Interviewer: The target is guanylate kinase from leotiomyceta: MASELPTDRRPLVISGPSGVGKGTLFKLLFQRHPDTFTLSVSHTTRGPRAGEQDGVDYHYVTKDAFRDLIAHDGFVEHAQFGDNLYGTSKKTIADQTAKGKVVVLDIEMEGVKQVQKSDMDARYVFVAPPSADELERRLRGRGTESEASIQKRLTQAKVELAYAETGVHDKVIINEDLETAYKELEDFVYKA

The starting nanobody, numbered sequentially along its chain, is: DVQLVESGGGVVQPGGSLRLSCVASGYPISRLSVGWYRQAPGKEREKVAHINILLVTTYADSAKGRFTISRDESKNTVYLQMNSLRPEDTAAYYCRATNLPTRASYWGQGTLVTVSS

This is the structural model for those sequences.
Amino acid sequence: MASELPTDRRPLVISGPSGVGKGTLFKLLFQRHPDTFTLSVSHTTRGPRAGEQDGVDYHYVTKDAFRDLIAHDGFVEHAQFGDNLYGTSKKTIADQTAKGKVVVLDIEMEGVKQVQKSDMDARYVFVAPPSADELERRLRGRGTESEASIQKRLTQAKVELAYAETGVHDKVIINEDLETAYKELEDFVYKA
Amino acid sequence: DVQLVESGGGVVQPGGSLRLSCVASGYPISRLSVGWYRQAPGKEREKVAHINILLVTTYADSAKGRFTISRDESKNTVYLQMNSLRPEDTAAYYCRATNLPTRASYWGQGTLVTVSS
Repeated sequence: MASELPTDRRPLVISGPSGVGKGTLFKLLFQRHPDTFTLSVSHTTRGPRAGEQDGVDYHYVTKDAFRDLIAHDGFVEHAQFGDNLYGTSKKTIADQTAKGKVVVLDIEMEGVKQVQKSDMDARYVFVAPPSADELERRLRGRGTESEASIQKRLTQAKVELAYAETGVHDKVIINEDLETAYKELEDFVYKA
Repeated sequence: DVQLVESGGGVVQPGGSLRLSCVASGYPISRLSVGWYRQAPGKEREKVAHINILLVTTYADSAKGRFTISRDESKNTVYLQMNSLRPEDTAAYYCRATNLPTRASYWGQGTLVTVSS
């Protein structure tokens, strides 16, 4: 049985601190509504890693091609991370929207700011940790992070939460229990 | 339903200290962004200090270096430690809590601080 389509079909921008579990949330959304939502495939200048596929994980492009897209206003947002460029293409969003999909953008805070300044009319969801202690516990529980990396992630999470407190998002979800947080996301997306 | 009760106000001499408490009931304070505001006679209410759920603090310029906001989750309480008090700090002090997901705000009834000789 096909899932009921949401009334609001604008792109859905999802952001939140590293480690908060937003990836798991939108994967559940795709699994439970397989014909309705799609992730916007970002452009990147980094090379593909083992197991990654062009057009699926990223659109892998040269730096020159990426900069040409910038010059022609081809991105709704773009950023540099390390030595590589990442961006969300206007064409990718338009193509998926034309196919009747609600496009999901999984982007970080600086990208959210760019999309908000753009002509794109979108809905914004922020996924927050339930507390400082819980976020730290989740980051430390991975067992693979240095103390310096954990502190950097905690610092960035604080900056991102402060931005969310300015009221720029349409919905804030505290991800304490995954199924409860998912229900909040689903209810928001499908509200009239 | 969240209720906030402030306490710790009083009369103090210039240069003195006071510690204000904002006790929350009905909801965990750790899930709320909490600010201290003040309103002097004839003036508008102004934010003095704020602490969010990740313990990020911010202060008005007039409070920096003298006031410290903190949270004690075991007592469901947010504090405002006020040091080096000045006559200009005389005001009613209010605690405000905000539930970020719902954007609901809650105010306490206030506590009076008077700084005078």

Designer: All structures, and all judgments of whether binding rises, falls or holds, are computed rather than measured.

Interviewer: Good or bad for binding: the binder's serine 30 to glutamine?

Designer: Neither, by prediction. Both side chains only graze target Pro130 from CDR1, so the starting design remains the current lead.

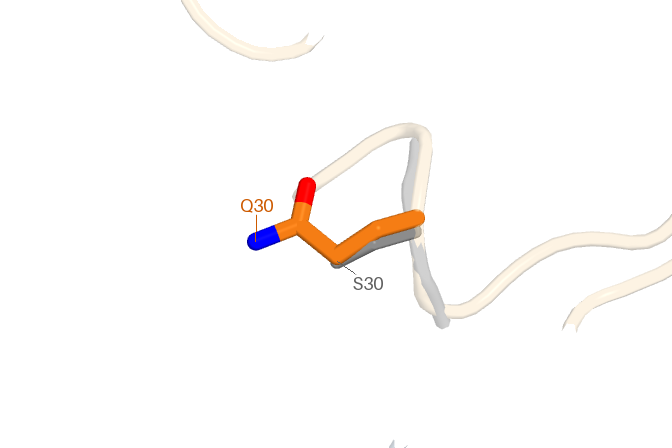
Serine 30 to glutamine, old side chain gray and new orange, with no target residue (otherwise blue) near enough to draw. Each close-up shows one of several predicted models, with close polar atoms joined by dashes; a bond that most other predictions lack is treated as absent in the text.

Interviewer: Do arginine 31 to leucine, proline 101 to tryptophan and arginine 103 to lysine tighten or loosen the modelled complex?

Designer: They loosen it greatly, leaving no reliable placement. In the current lead, Arg31 forms a salt bridge with target Glu176. In CDR3, Pro101 rests against target Val172 and Ile174, and Arg103 hydrogen-bonds to the target's His169 backbone. Disturbing any of these could be responsible.

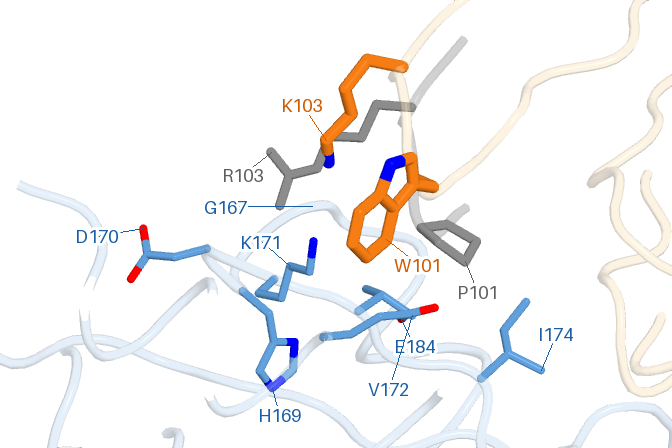
Proline 101 to tryptophan and arginine 103 to lysine, with target His169, Val172 and Ile174.

Interviewer: Do asparagine 52 to tyrosine and arginine 103 to tyrosine make the binder less effective?

Designer: Yes, far less in the prediction, which cannot place it confidently. Asn52 in CDR2 touches target Leu161 and hydrogen-bonds to target Glu165. A bulky ring may not fit there, though losing Arg103's bond could also matter.

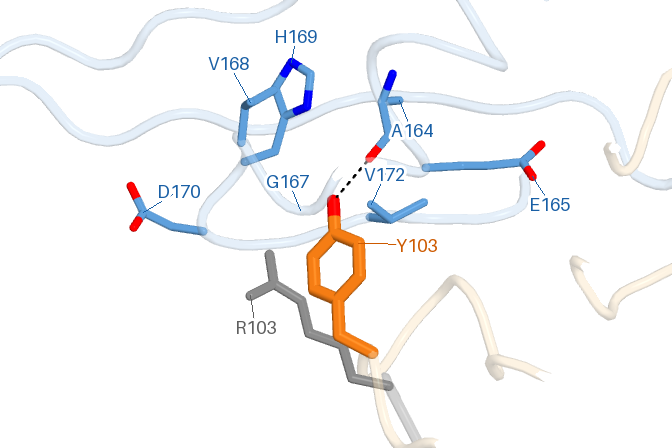
Arginine 103 to tyrosine, with target Glu165, His169 and Asp170.

Interviewer: After leucine 55 to aspartate, threonine 98 to isoleucine and asparagine 99 to aspartate, does it bind more or less avidly?

Designer: More avidly, the model suggests, and this variant becomes the current lead. Position 55 in CDR2 and positions 98 and 99 in CDR3 make no consistent target contact before or after, so contacts don't explain the gain.

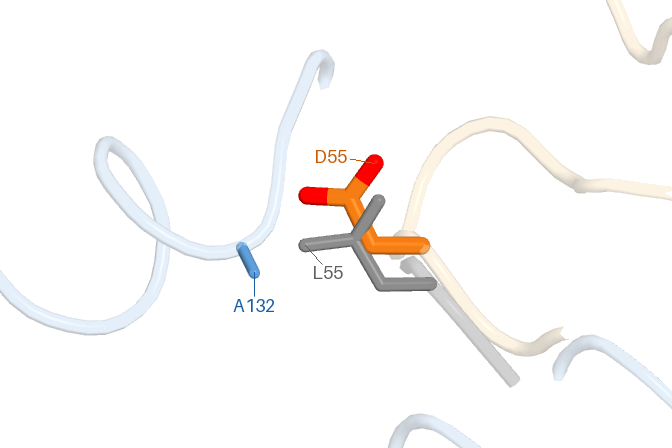
Leucine 55 to aspartate, with target Ala132.

Interviewer: Before I order isoleucine 53 to serine, leucine 54 to phenylalanine and valine 56 to tyrosine, do they hurt binding?

Designer: Yes, predicted binding suffers badly, with no dependable pose. In the current lead's CDR2, Ile53 meets target Leu161 and Ile174, and Val56 meets target Lys158. Leu54 nestles among target Pro129, Ser131, Ala132, Ala157, Lys158 and Leu161. Shrinking one side chain while enlarging its neighbours probably spoils that fit.

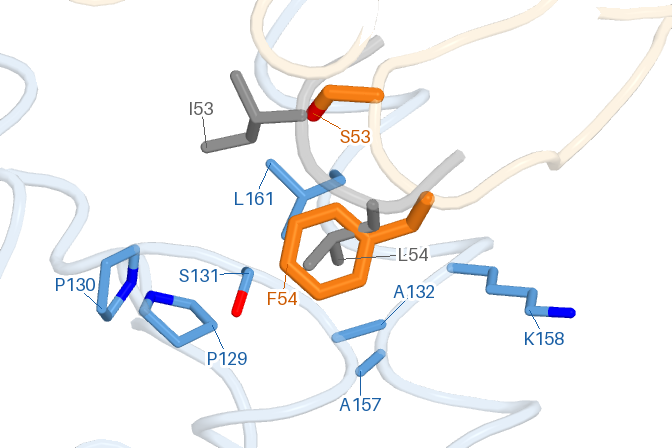
Leucine 54 to phenylalanine and isoleucine 53 to serine, with target Pro129, Ala157 and Leu161.

Interviewer: Suppose someone swaps serine 33 to methionine, asparagine 52 to threonine and leucine 54 to arginine. An upgrade?

Designer: No, a large predicted downgrade, without a settled binding mode. Binder Ser33 and Asn52 both hydrogen-bond to target Glu165. Methionine cannot replace that bond, threonine may not reach, and arginine brings charge into a largely nonpolar pocket.

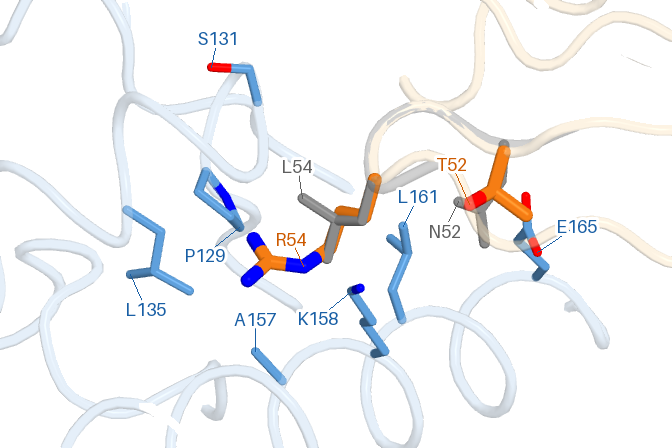
Leucine 54 to arginine and asparagine 52 to threonine, laid onto the earlier pose, with target Leu161 and Glu165.

Interviewer: Good or bad: valine 56 to serine with isoleucine 98 to arginine?

Designer: Bad, by prediction. Ser56 still lies against target Lys158, and position 98 still has no lasting contact, but binder Asn52 loses its hydrogen bond to target Glu165. That indirect loss may explain the decline.

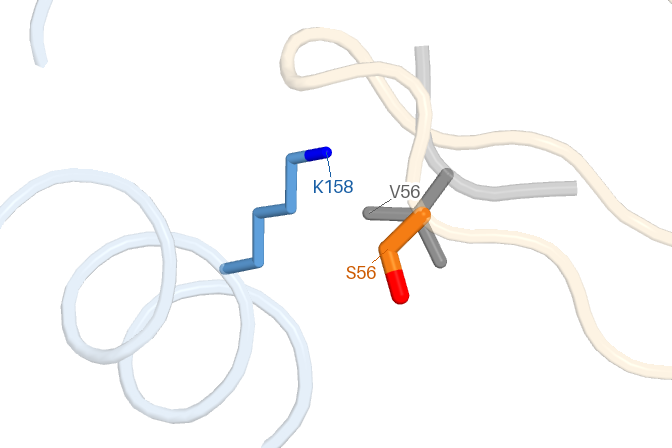
Valine 56 to serine, with target Lys158.

Interviewer: Do proline 28 to serine and isoleucine 53 to arginine tighten or loosen the modelled complex?

Designer: They loosen it sharply, and its geometry becomes uncertain. Arginine seems ill suited to Ile53's greasy partners, target Leu161 and Ile174. Binder Pro28 has no regular contact but might shape CDR1.

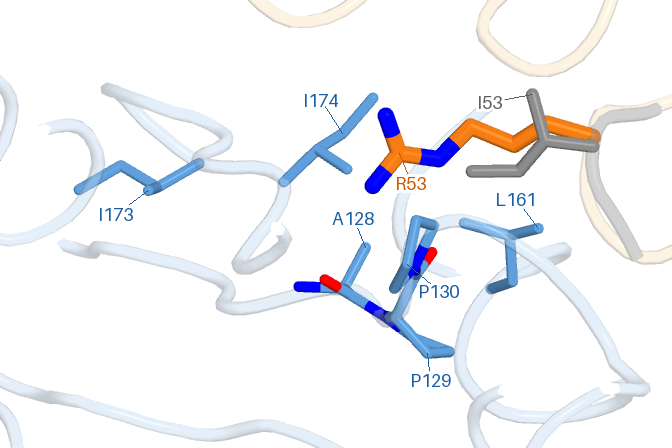
Isoleucine 53 to arginine, laid onto the earlier pose, with target Leu161 and Ile174.

Interviewer: Do arginine 31 to methionine, serine 33 to lysine and leucine 100 to glutamine make the binder less effective?

Designer: Yes, much less, and the model finds no convincing pose. Methionine cannot keep the salt bridge to target Glu176, and lysine may be too long for serine's place. Glutamine also puts a polar group where Leu100 leans on target Glu165 and Val172.

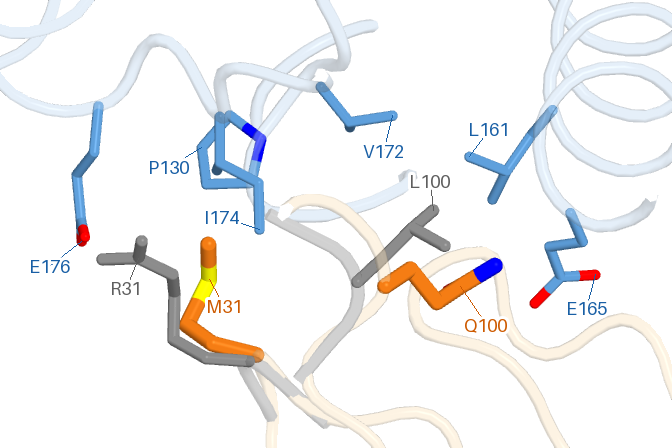
Leucine 100 to glutamine and arginine 31 to methionine, laid onto the earlier pose, with target Val172 and Glu176.

Interviewer: After aspartate 99 to asparagine, does it bind more or less avidly?

Designer: Apparently neither; predicted binding is about level, and Asp99 stays. Neither residue engages the target steadily. This reversal suggests the earlier gain comes from binder Asp55, Ile98 or both.

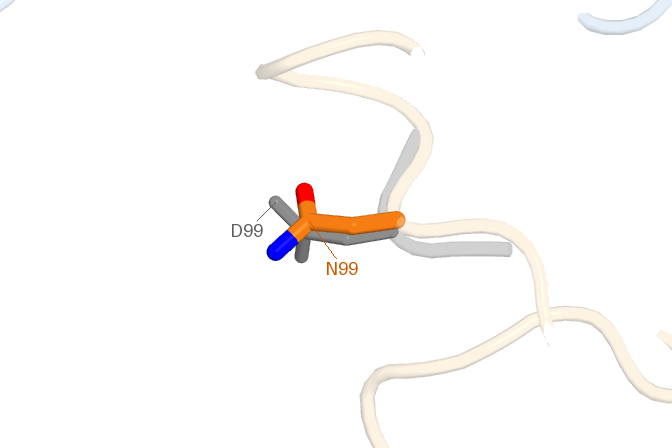
Aspartate 99 to asparagine, with no target residue near enough to draw.

Interviewer: Before I order serine 30 to glutamine with valine 56 to threonine, do they hurt?

Designer: No, they are predicted to help, and both join the current lead. Position 30 still only brushes target Pro130, while Thr56 touches target Lys158 more lightly than valine does, so the contacts offer little explanation. Gln30 alone is neutral in the starting design, which points to threonine or the combination.

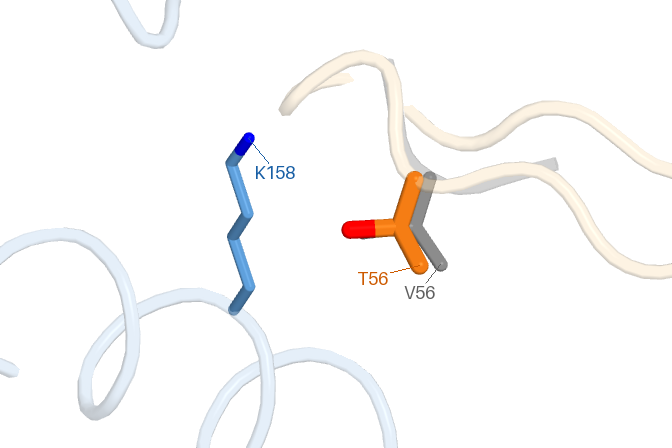
Valine 56 to threonine, with target Lys158.

Interviewer: Suppose someone swaps asparagine 52 to isoleucine and threonine 56 to tryptophan. An upgrade?

Designer: No, a steep computed downgrade, with no trustworthy placement. Isoleucine cannot hydrogen-bond to target Glu165 as asparagine does, and tryptophan may crowd target Lys158.

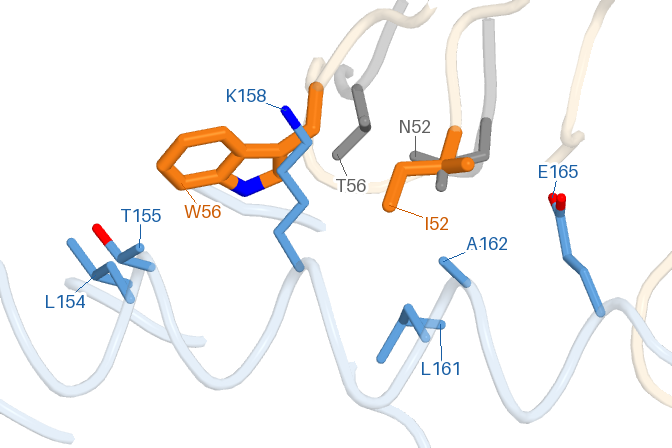
Asparagine 52 to isoleucine and threonine 56 to tryptophan, with target Lys158, Leu161 and Glu165.

Interviewer: Good or bad: isoleucine 53 to threonine, leucine 54 to valine and arginine 103 to threonine?

Designer: Very bad in the model, which leaves the pose unresolved. Each side chain gets smaller, plausibly weakening the packing around target Leu161 and falling short of the target's His169 backbone.

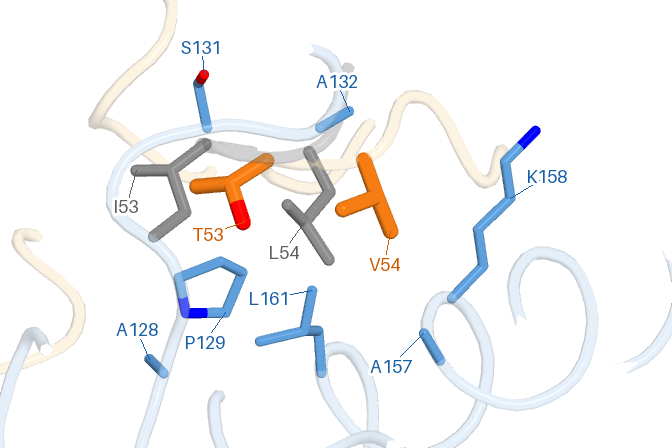
Leucine 54 to valine and isoleucine 53 to threonine, with target Pro129, Ala157 and Leu161.

Interviewer: Does leucine 54 to tyrosine tighten or loosen the modelled complex?

Designer: It tightens it, making this variant the current lead. Tyr54 keeps leucine's packing against target Ser131, Ala132, Ala157, Lys158 and Leu161, and now hydrogen-bonds to the target's Pro129 backbone. The ring seems to fill the pocket while its hydroxyl adds a polar anchor.

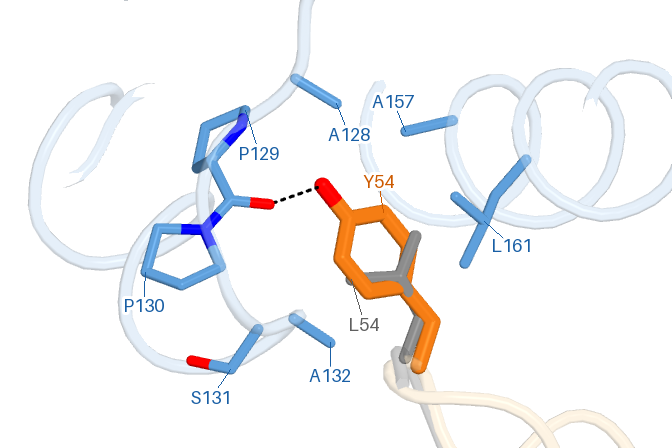
Leucine 54 to tyrosine, with target Pro129, Ser131, Ala132 and Leu161.

Interviewer: Do proline 28 to serine, glutamine 30 to serine and tyrosine 54 to leucine make the binder less effective?

Designer: Yes, by prediction. Leu54 occupies the pocket but lacks the bond to target Pro129, a likely cause given the previous variant. Binder position 28 still lacks steady contact, and position 30 still skims target Pro130.

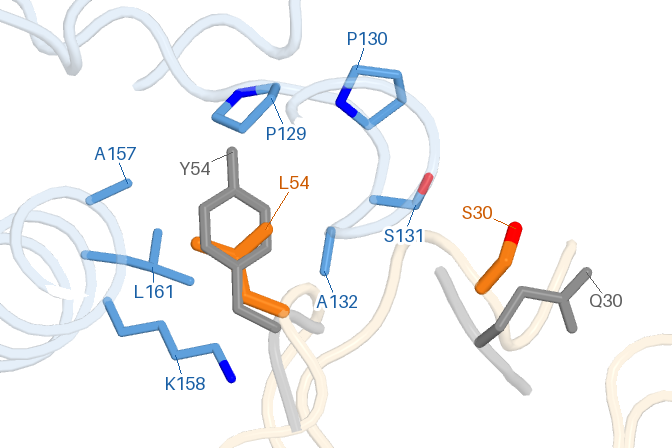
Tyrosine 54 to leucine and glutamine 30 to serine, with target Pro129, Pro130 and Leu161.

Interviewer: After serine 33 to aspartate, asparagine 52 to aspartate and tyrosine 54 to arginine, does it bind more or less avidly?

Designer: Far less avidly, the model suggests, with no clear docking position. The aspartates replace hydrogen-bond donors with negative charges that probably repel target Glu165, while arginine removes the ring from the pocket.

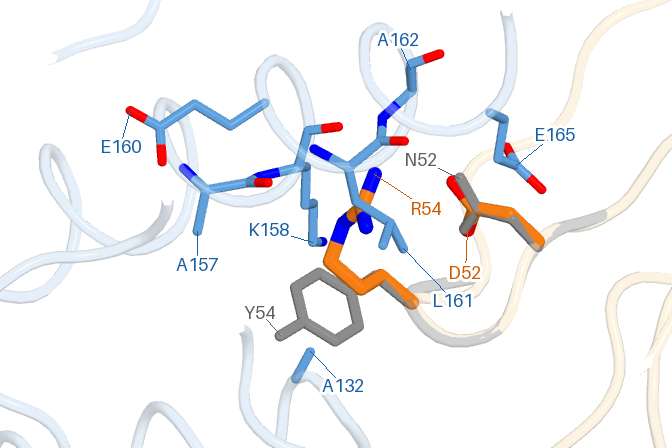
Tyrosine 54 to arginine and asparagine 52 to aspartate, laid onto the earlier pose, with target Lys158, Leu161 and Glu165.

Interviewer: Before I order arginine 31 to glutamine with leucine 100 to tyrosine, do they hurt?

Designer: Yes, predicted binding suffers severely, and no credible pose emerges. Arg31 contacts target Pro130 and pairs with target Glu176 through a charge that glutamine lacks. Tyrosine may also be too large for leucine's place against target Val172.

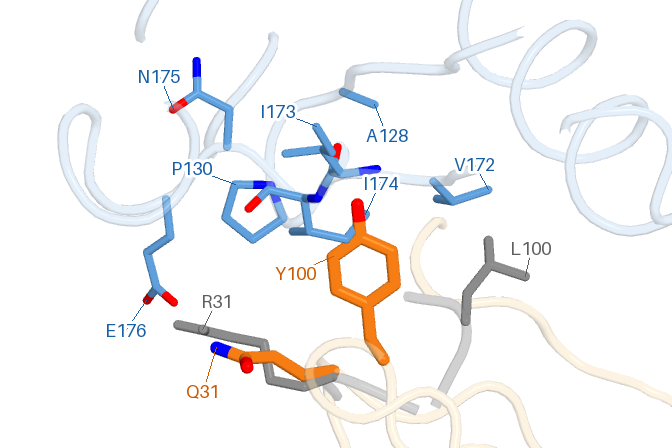
Leucine 100 to tyrosine and arginine 31 to glutamine, laid onto the earlier pose, with target Pro130, Val172 and Glu176.

Interviewer: Suppose someone swaps glutamine 30 to serine, tyrosine 54 to leucine and alanine 104 to proline. An upgrade?

Designer: No, a major predicted downgrade, with the placement in doubt. Leucine gives up the bond to target Pro129, but the same two reversals cost less alongside serine 28. Binder Ala104 has no persistent contact, so proline may distort CDR3 beside Arg103.

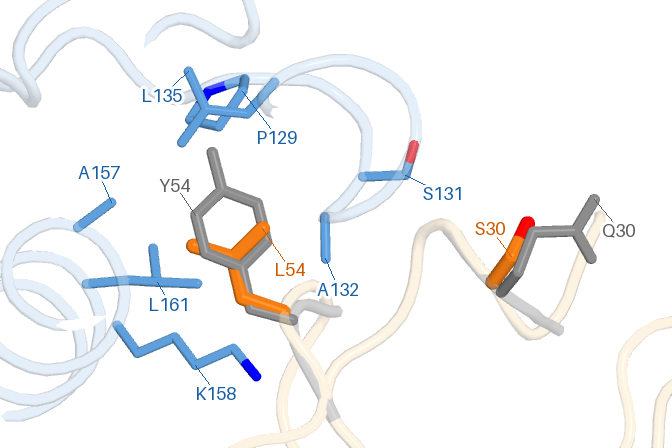
Tyrosine 54 to leucine and glutamine 30 to serine, with target Pro129, Ala132 and Leu161.

Interviewer: Which design comes out best?

Designer: The one carrying Gln30, Tyr54, Asp55, Thr56, Ile98 and Asp99: DVQLVESGGGVVQPGGSLRLSCVASGYPIQRLSVGWYRQAPGKEREKVAHINIYDTTTYADSAKGRFTISRDESKNTVYLQMNSLRPEDTAAYYCRAIDLPTRASYWGQGTLVTVSS

It is predicted to bind far better than the start, with moderate confidence in its interface.

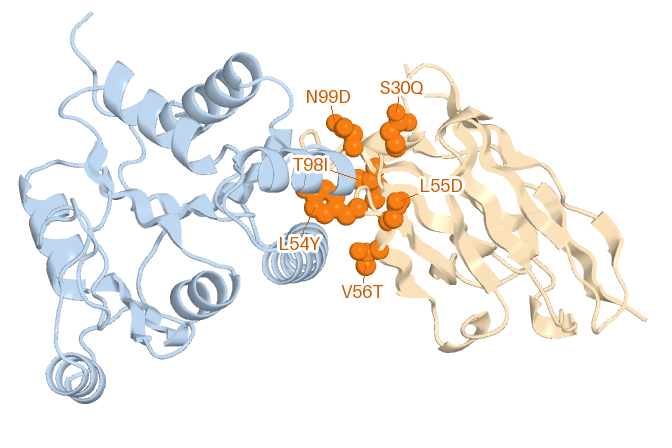
The final complex, target pale blue and binder pale orange, with side chains that differ from the start as orange spheres.

Interviewer: What does this target want from a binder?

Designer: The predictions favor tyrosine at binder position 54, filling the pocket and bonding to the target's Pro129 backbone. They favor hydrogen-bond donors around target Glu165: the binder's Ser33, Asn52 and, in the final model, His50. Nonpolar Ile53, Leu100 and Pro101 cover target Leu161, Val172 and Ile174, respectively. Arg31 supplies positive charge for target Glu176, and Arg103 reaches the target's His169 backbone.

They disfavor variants that put acidic or bulky residues at binder positions 33 and 52, arginine at 53 or 54, or proline at 104, or that remove either contacting arginine. Those mutations all come in combinations, so individual blame remains an inference. The favored course is to preserve the central contacts and explore their edges.